The target is a bacterial transcriptional regulator of the Cro/CI family.

Target sequence: MSRAKRAEAKADPADVAIGARIRLFRKARGLSQQALAEVCGVTFQQIQKYERGANRVSGSMMGRIAKAVDRKIAELHGEIAGDPDDQSSLAKLLELAKSQDVQDTLLIMGELSPRDQKVVLAVARTLRDAS

Starting antibody Fv, numbered sequentially along each chain: VH: EVQLVQSGAEVKKPGASVKVSCKASGYTFTSYAMYWVRQAPGQGLEWIGEILPLVGYTNFNEKFKSRATLTVDTSTSTAYLELSSLRSEDTAVYYCARPIVDSYWGQGTLVTVSS VL: DIQMTQSPSSLSASVGDRVTITCKASQNINDDLAWFQQKPGKAPKGLIYSATTLASGVPSRFSGSGSGTDFTLTISSLQPEDFATYYCQQMFMSPLTFGQGTKVEIK

Co-folded model of the target and the binder:
């Protein structure tokens, strides 16, 4: 495998986690990827790569993204706090995402095929119903 | 409680302009995007554009870009849509909306354009 | 522009029926799709965002599925209050276009 393919297939878990949080916080604010890109001074495709963890977010870009989504940089790194203005299903997801195991599950789920996502969801529903 | 309260109905002649207000409450106004959407009588929904109050970013459906202006007044938590050079086909209910994550919509503002 | 095509344009159904509405995007929009319900004289109400996530306070009989270009809204057991017009909207790329709507009527 080429270095580019191997690097993409083995994206840093920390970068993937940061990317997933960027996507969650962006959606929580009602921003399209295009809107976030414009505010941050990057391309639409670059935001897509950040959200997948395909490109590492620099420290200065981390600050721009955090400001654009009205969150602290620490929250992009995993110290998630609830948004008191948000009474939605996404606010419930963010509260649950304070658990690292839940964050990891969401990230892994995002990497699965639609077929495998359905399998994982079926297992999760079985476990929930058995409790 | 999140609320979006829009200004009242307007009757305009062709060629005039209209400015619809949308006052937000119950949330941090600058932290969320605001969409503007219209619906002609008996027709579907049409996205006009969006504004991000925090930074003043706007983006428009190209159909409206030459005639539409989106602004905010952060001191009153109010968003504005101004549409100029009105035509009869601009007759519609105009909505403001805070999109995504339990979207919240204003009650709508009927703008009627007739001679 | 990304065109969103809903099917059917209208349907007639009875209380208790399973109703399926589809929305097809003219290009890949990932999961950036929302579903709305609108009753006559009222503003639209958000039902589902990110293709599958149920909005707060929306009954569990509503569900969404799909990704890419093909999306489905399902009402598992239609209730009297569900007779309305349903719209999809893509939120992937400006302009953030809506489907033409699907009217669900009493049979």

Nothing here is measured at the bench: both the structures and the effects on binding are computed predictions.

In the first step, heavy-chain L54R is predicted to improve binding. The contacts do not explain the gain, since this CDR-H2 residue only grazes target Lys67 as either leucine or arginine. L54R is carried forward.

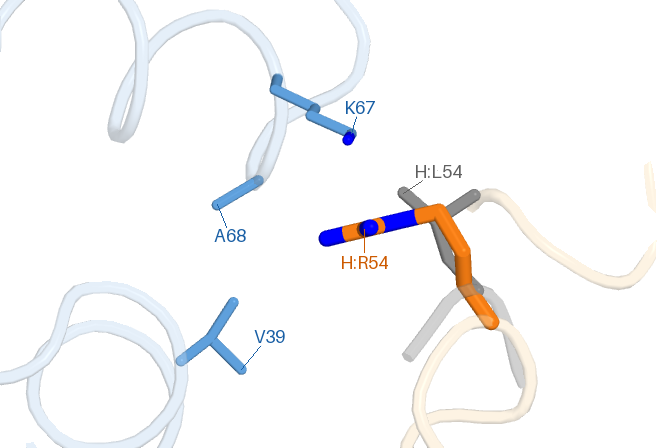
Heavy-chain L54R with target Val39, Lys67 and Ala68, showing the old side chain in gray, the new one in orange and target residues in blue. The close-ups each come from a single predicted structure, whose polar contacts are dashed; the text goes by what most predictions agree on, which may be fewer bonds.

Relative to the best design so far, heavy-chain V101A/D102L is predicted to disfavor complex formation. In CDR-H3, Val101 rests against target Ser88 and Leu90, while Asp102 touches Ser88 and hydrogen-bonds to the Ser89 backbone. Neither replacement keeps a steady contact. A new hydrogen bond from heavy-chain Tyr35 to the target Gly30 backbone apparently does not compensate, and the pair is dropped.

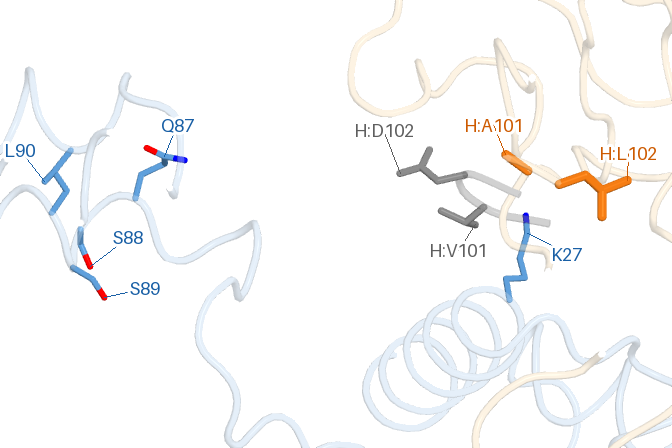
Heavy-chain V101A/D102L with target Lys27, Gln87, Ser88, Ser89 and Leu90.

Light-chain M93L is expected to leave affinity essentially intact. Met93 in CDR-L3 brushes target Gln34 and Phe44, whereas leucine settles against Phe44. The exchange of one hydrophobic side chain for another brings no clear advantage, so Met93 stays.

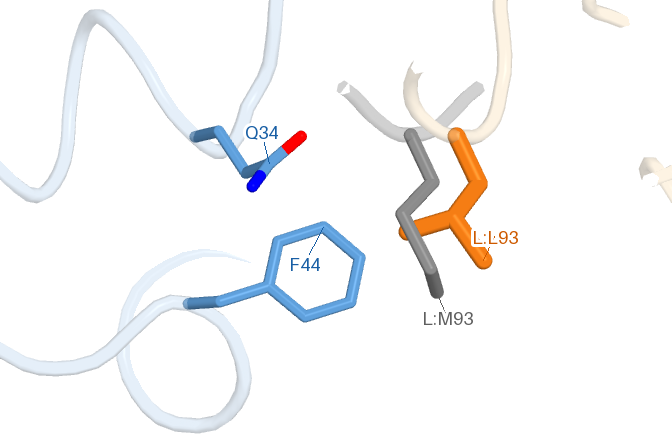
Light-chain M93L with target Gln34 and Phe44.

Within the heavy chain, L52M does not appreciably alter the computed affinity. Leucine and methionine at this CDR-H2 position both lie against target Leu31 and probably supply similar nonpolar surface. The substitution is not kept.

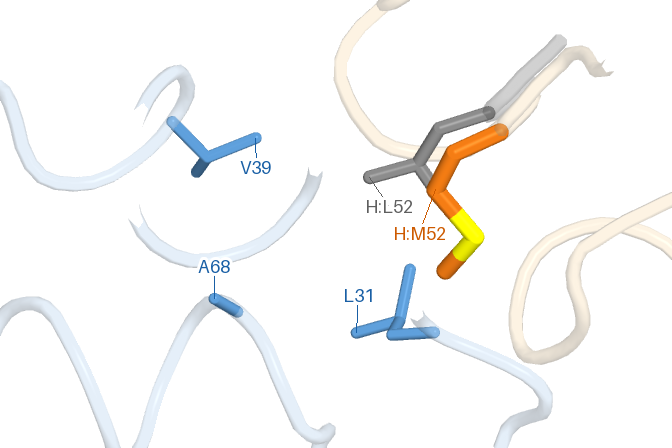
Heavy-chain L52M with target Leu31, Val39 and Ala68.

The heavy-chain S31D form is predicted to grip the target far less tightly. Ser31 in CDR-H1 sits against target Asp70 and hydrogen-bonds to it, but the variant cannot be placed reliably on the target. Repulsion between the two carboxylates is a likely cause. Ser31 is retained.

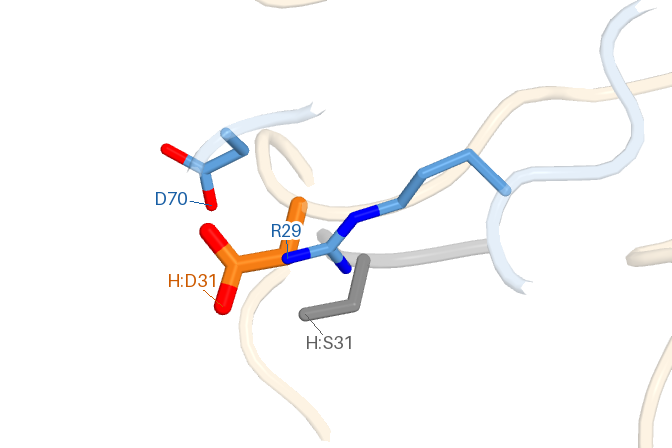
Heavy-chain S31D with target Arg29 and Asp70.

Light-chain F92Y improves predicted binding. The aromatic ring in CDR-L3 remains against target Phe44, and tyrosine adds a hydrogen bond to target Gln48. The hydroxyl thus appears to gain a polar partner at no cost to the ring contact. F92Y joins the best design so far.

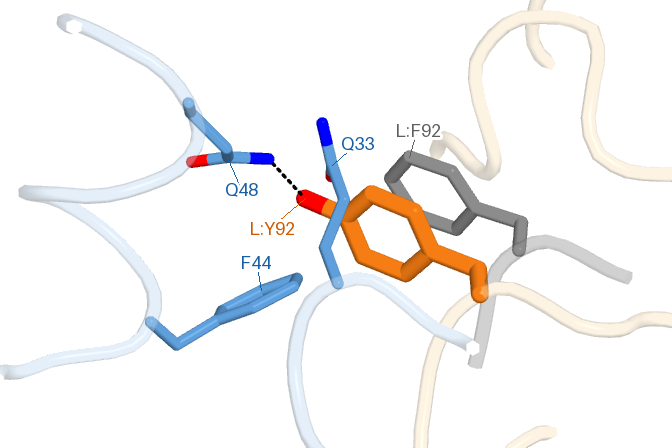
Light-chain F92Y with target Gln33, Phe44 and Gln48.

Compared with that design, light-chain S94L seems to disfavor complex formation in the prediction. Ser94 in CDR-L3 hydrogen-bonds through its backbone to target Gln34. Leucine touches Gln34 but loses the bond, suggesting that its bulk shifts the backbone out of position. It is discarded.

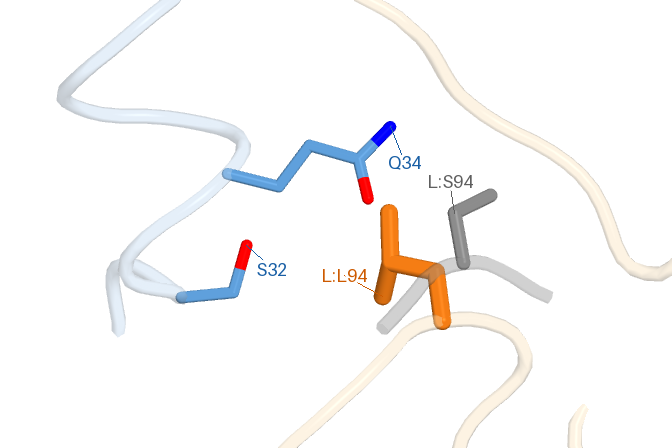
Light-chain S94L with target Ser32 and Gln34.

Heavy-chain A33I/E50M is expected to lower affinity sharply. Ala33 in CDR-H1 forms a backbone-to-backbone hydrogen bond with target Arg29 and lies against Gly30, while Glu50 in CDR-H2 only skims target Ser32 and Ala35. The variant has no dependable binding geometry. Crowding by isoleucine or removal of the glutamate could be responsible, and neither substitution is kept.

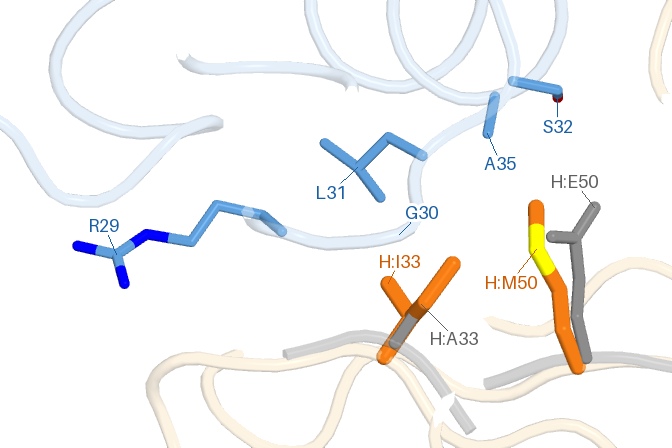
Heavy-chain A33I/E50M, overlaid on the earlier design's pose, with target Arg29, Gly30, Leu31, Ser32 and Ala35.

Within the light chain, S94Y greatly decreases the computed affinity. Whereas the serine design has a backbone hydrogen bond to target Gln34, the tyrosine variant yields no trustworthy complex. Together with S94L, this suggests that the position has little room for a large side chain. Ser94 stays.

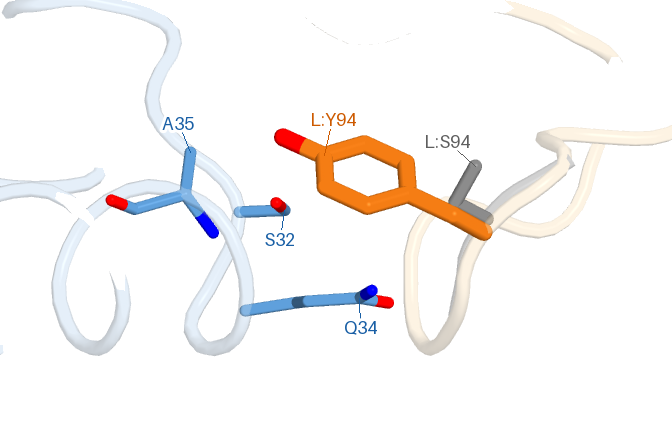
Light-chain S94Y, overlaid on the earlier design's pose, with target Ser32, Gln34 and Ala35.

The heavy-chain L52Y form is predicted to grip the target more tightly. Tyrosine preserves the contact with target Leu31 and adds a hydrogen bond to the target Ala68 backbone. Methionine offers only the nonpolar contact and makes no clear difference, so the added bond plausibly accounts for the gain. L52Y is carried forward.

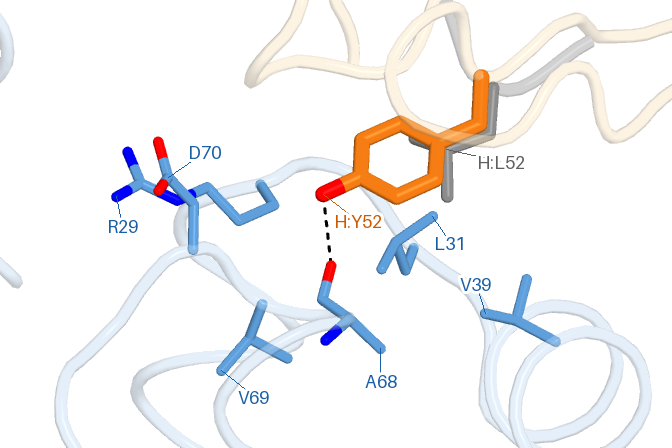
Heavy-chain L52Y with target Arg29, Leu31, Val39, Ala68, Val69 and Asp70.

Heavy-chain A33V combined with light-chain M91H is predicted to improve binding. Val33 keeps the backbone hydrogen bond to target Arg29 and the contact with Gly30, and it also reaches Leu31. Light-chain residue 91 in CDR-L3 makes only glancing contact with target Ser32 before and after. Valine may fill a small space well, but this step cannot separate the two contributions. Both substitutions enter the best design so far.

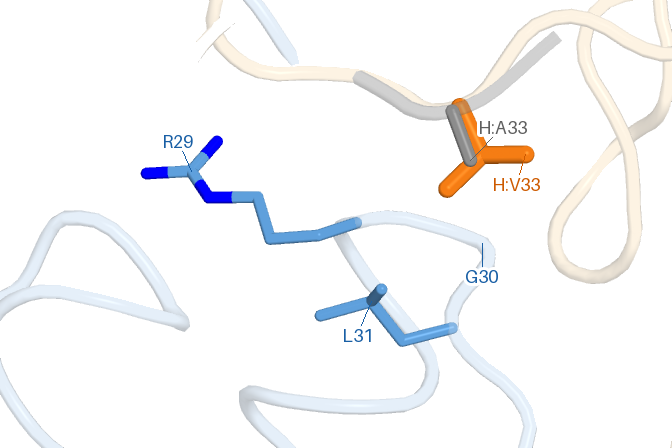
Heavy-chain A33V with target Arg29, Gly30 and Leu31.

Relative to the best design so far, heavy-chain T28D/V33T is predicted to disfavor complex formation. Thr28 in CDR-H1 hydrogen-bonds to target Asp85, whereas Asp28 loses that bond and brings a negative charge close to target Asp70. Thr33 keeps the backbone pairing and adds hydrogen bonds to the backbone of target Arg29 and Gly30, but gives up the Leu31 contact. Heavy-chain Tyr52 also gains a contact with target Arg29 as heavy-chain Ser31 loses one. Charge repulsion, lost nonpolar contact or both may outweigh the new bonds, and the pair is dropped.

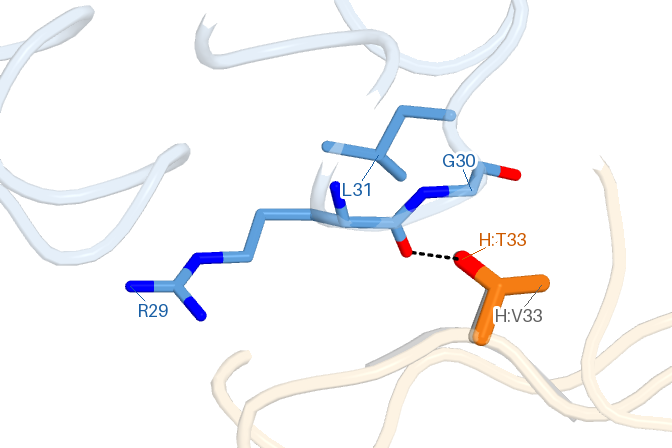
Heavy-chain V33T with target Arg29, Gly30 and Leu31.

Heavy-chain D102P is expected to lower affinity. Asp102 rests against target Ser88, but proline has no lasting target contact, and heavy-chain Pro99 also loses its contact with target Gly30. The constrained proline backbone may reshape CDR-H3. Asp102 is retained.

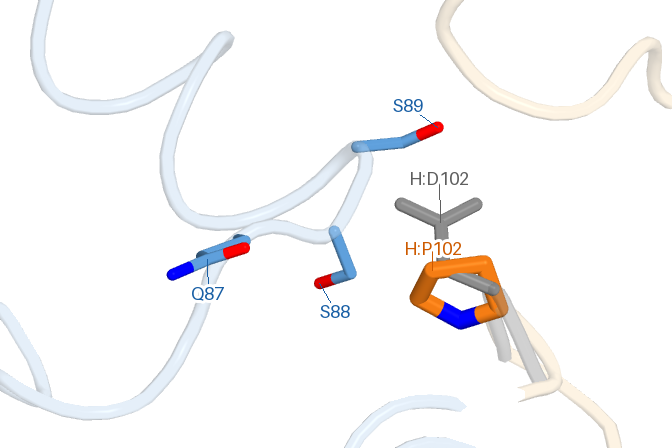
Heavy-chain D102P with target Gln87, Ser88 and Ser89.

Within the binder, heavy-chain Y52S together with light-chain S94T greatly decreases the computed affinity. Ser52 loses both the contact with target Leu31 and the hydrogen bond to the Ala68 backbone. Thr94 keeps the backbone bond to target Gln34 and adds side-chain hydrogen bonding and packing there. In CDR-L1, light-chain Asp32 gains a salt bridge with target Lys27, while light-chain Asp31 loses one with target Arg23. The contacts point to removal of the tyrosine as the likelier cause, although neither substitution is tested alone. Neither is kept.

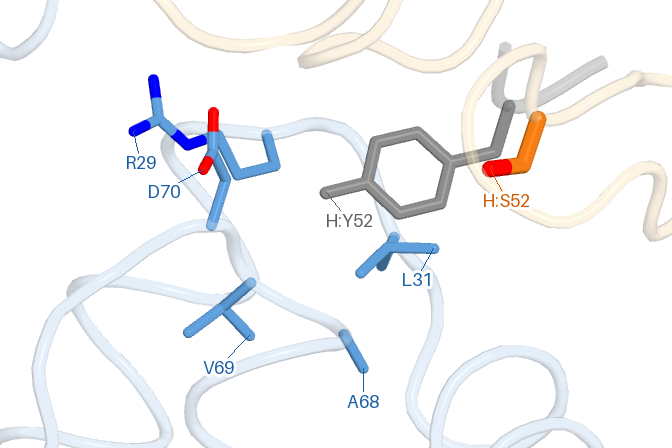
Heavy-chain Y52S with target Arg29, Leu31, Ala68, Val69 and Asp70.

The light-chain S56D form is predicted to grip the target about as tightly as the best design so far. Ser56 in CDR-L2 only brushes target Gln87, Ser89 and Lys92, and aspartate forms no stable contact, even with the lysine. The position appears peripheral, and serine stays.

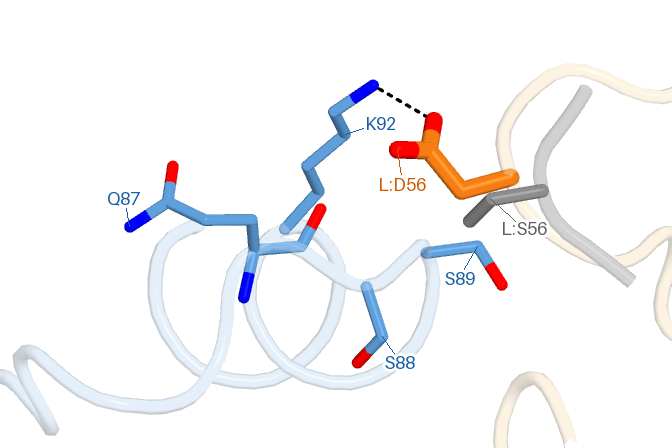
Light-chain S56D with target Gln87, Ser88, Ser89 and Lys92.

Heavy-chain R54K has no clear effect on predicted binding. In the current design, Arg54 lies against target Asp70, forms a salt bridge with it and hydrogen-bonds to the target Lys67 backbone. Lysine keeps both Asp70 interactions but not the backbone bond, suggesting that the positive charge matters more. Arg54 is retained.

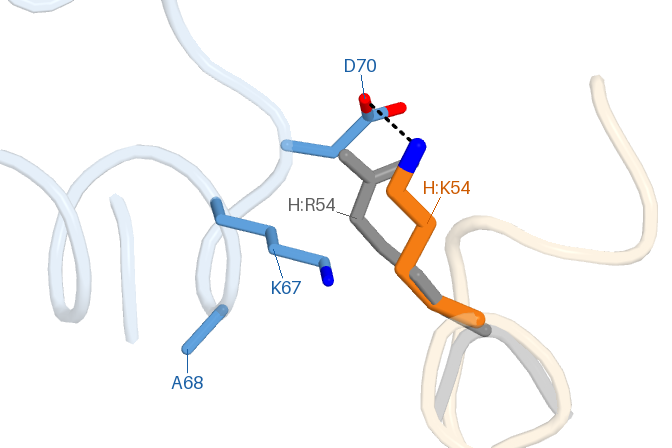
Heavy-chain R54K with target Lys67, Ala68 and Asp70.

The best design overall carries heavy-chain A33V/L52Y/L54R and light-chain M91H/F92Y. It is predicted to bind far better than the starting antibody, with a confidently modelled interface.

Final sequence: VH: EVQLVQSGAEVKKPGASVKVSCKASGYTFTSYVMYWVRQAPGQGLEWIGEIYPRVGYTNFNEKFKSRATLTVDTSTSTAYLELSSLRSEDTAVYYCARPIVDSYWGQGTLVTVSS VL: DIQMTQSPSSLSASVGDRVTITCKASQNINDDLAWFQQKPGKAPKGLIYSATTLASGVPSRFSGSGSGTDFTLTISSLQPEDFATYYCQQHYMSPLTFGQGTKVEIK

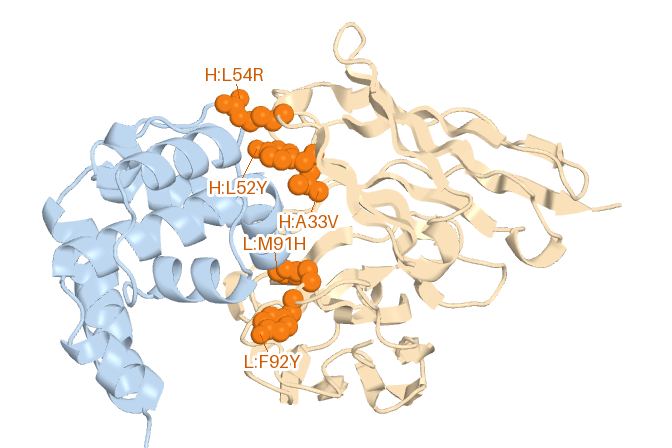
The final complex, with the target in pale blue, the binder in pale orange and the side chains that differ from the start as orange spheres.

Against this target, the predictions favor a heavy chain that fits closely along target Arg29, Gly30 and Leu31. Heavy-chain residue 33 pairs with the target backbone there, and the compact, nonpolar valine appears to suit it, although it is only tested alongside another substitution. Tyrosine is favored at heavy-chain 52 and light-chain 92, where it keeps a nonpolar contact (target Leu31 and Phe44, respectively) and adds a hydrogen bond (target Ala68 backbone and Gln48). Near target Asp70, the preference is for serine at heavy-chain 31 and a positive side chain at heavy-chain 54, with Thr28 of the same chain bonding to target Asp85. Heavy-chain Val101 and Asp102 hold the target segment from Ser88 to Leu90, and a small residue at light-chain 94 preserves the backbone bond to target Gln34.

Other contacts in the final model are not tested by substitution. Light-chain Asp31 forms salt bridges with target Arg23 and Lys27, heavy-chain Tyr32 engages target Ala28 and Arg29, and heavy-chain Val55 and Tyr57 cover the target helix around Val39.

The predictions disfavor negative charge near target Asp70, bulky side chains at light-chain 94 and proline at heavy-chain 102. Shortening heavy-chain 52 or 101 also looks unfavorable, though that evidence comes from paired substitutions. Like-for-like exchanges and added charge at the edge of the interface bring no clear predicted gain.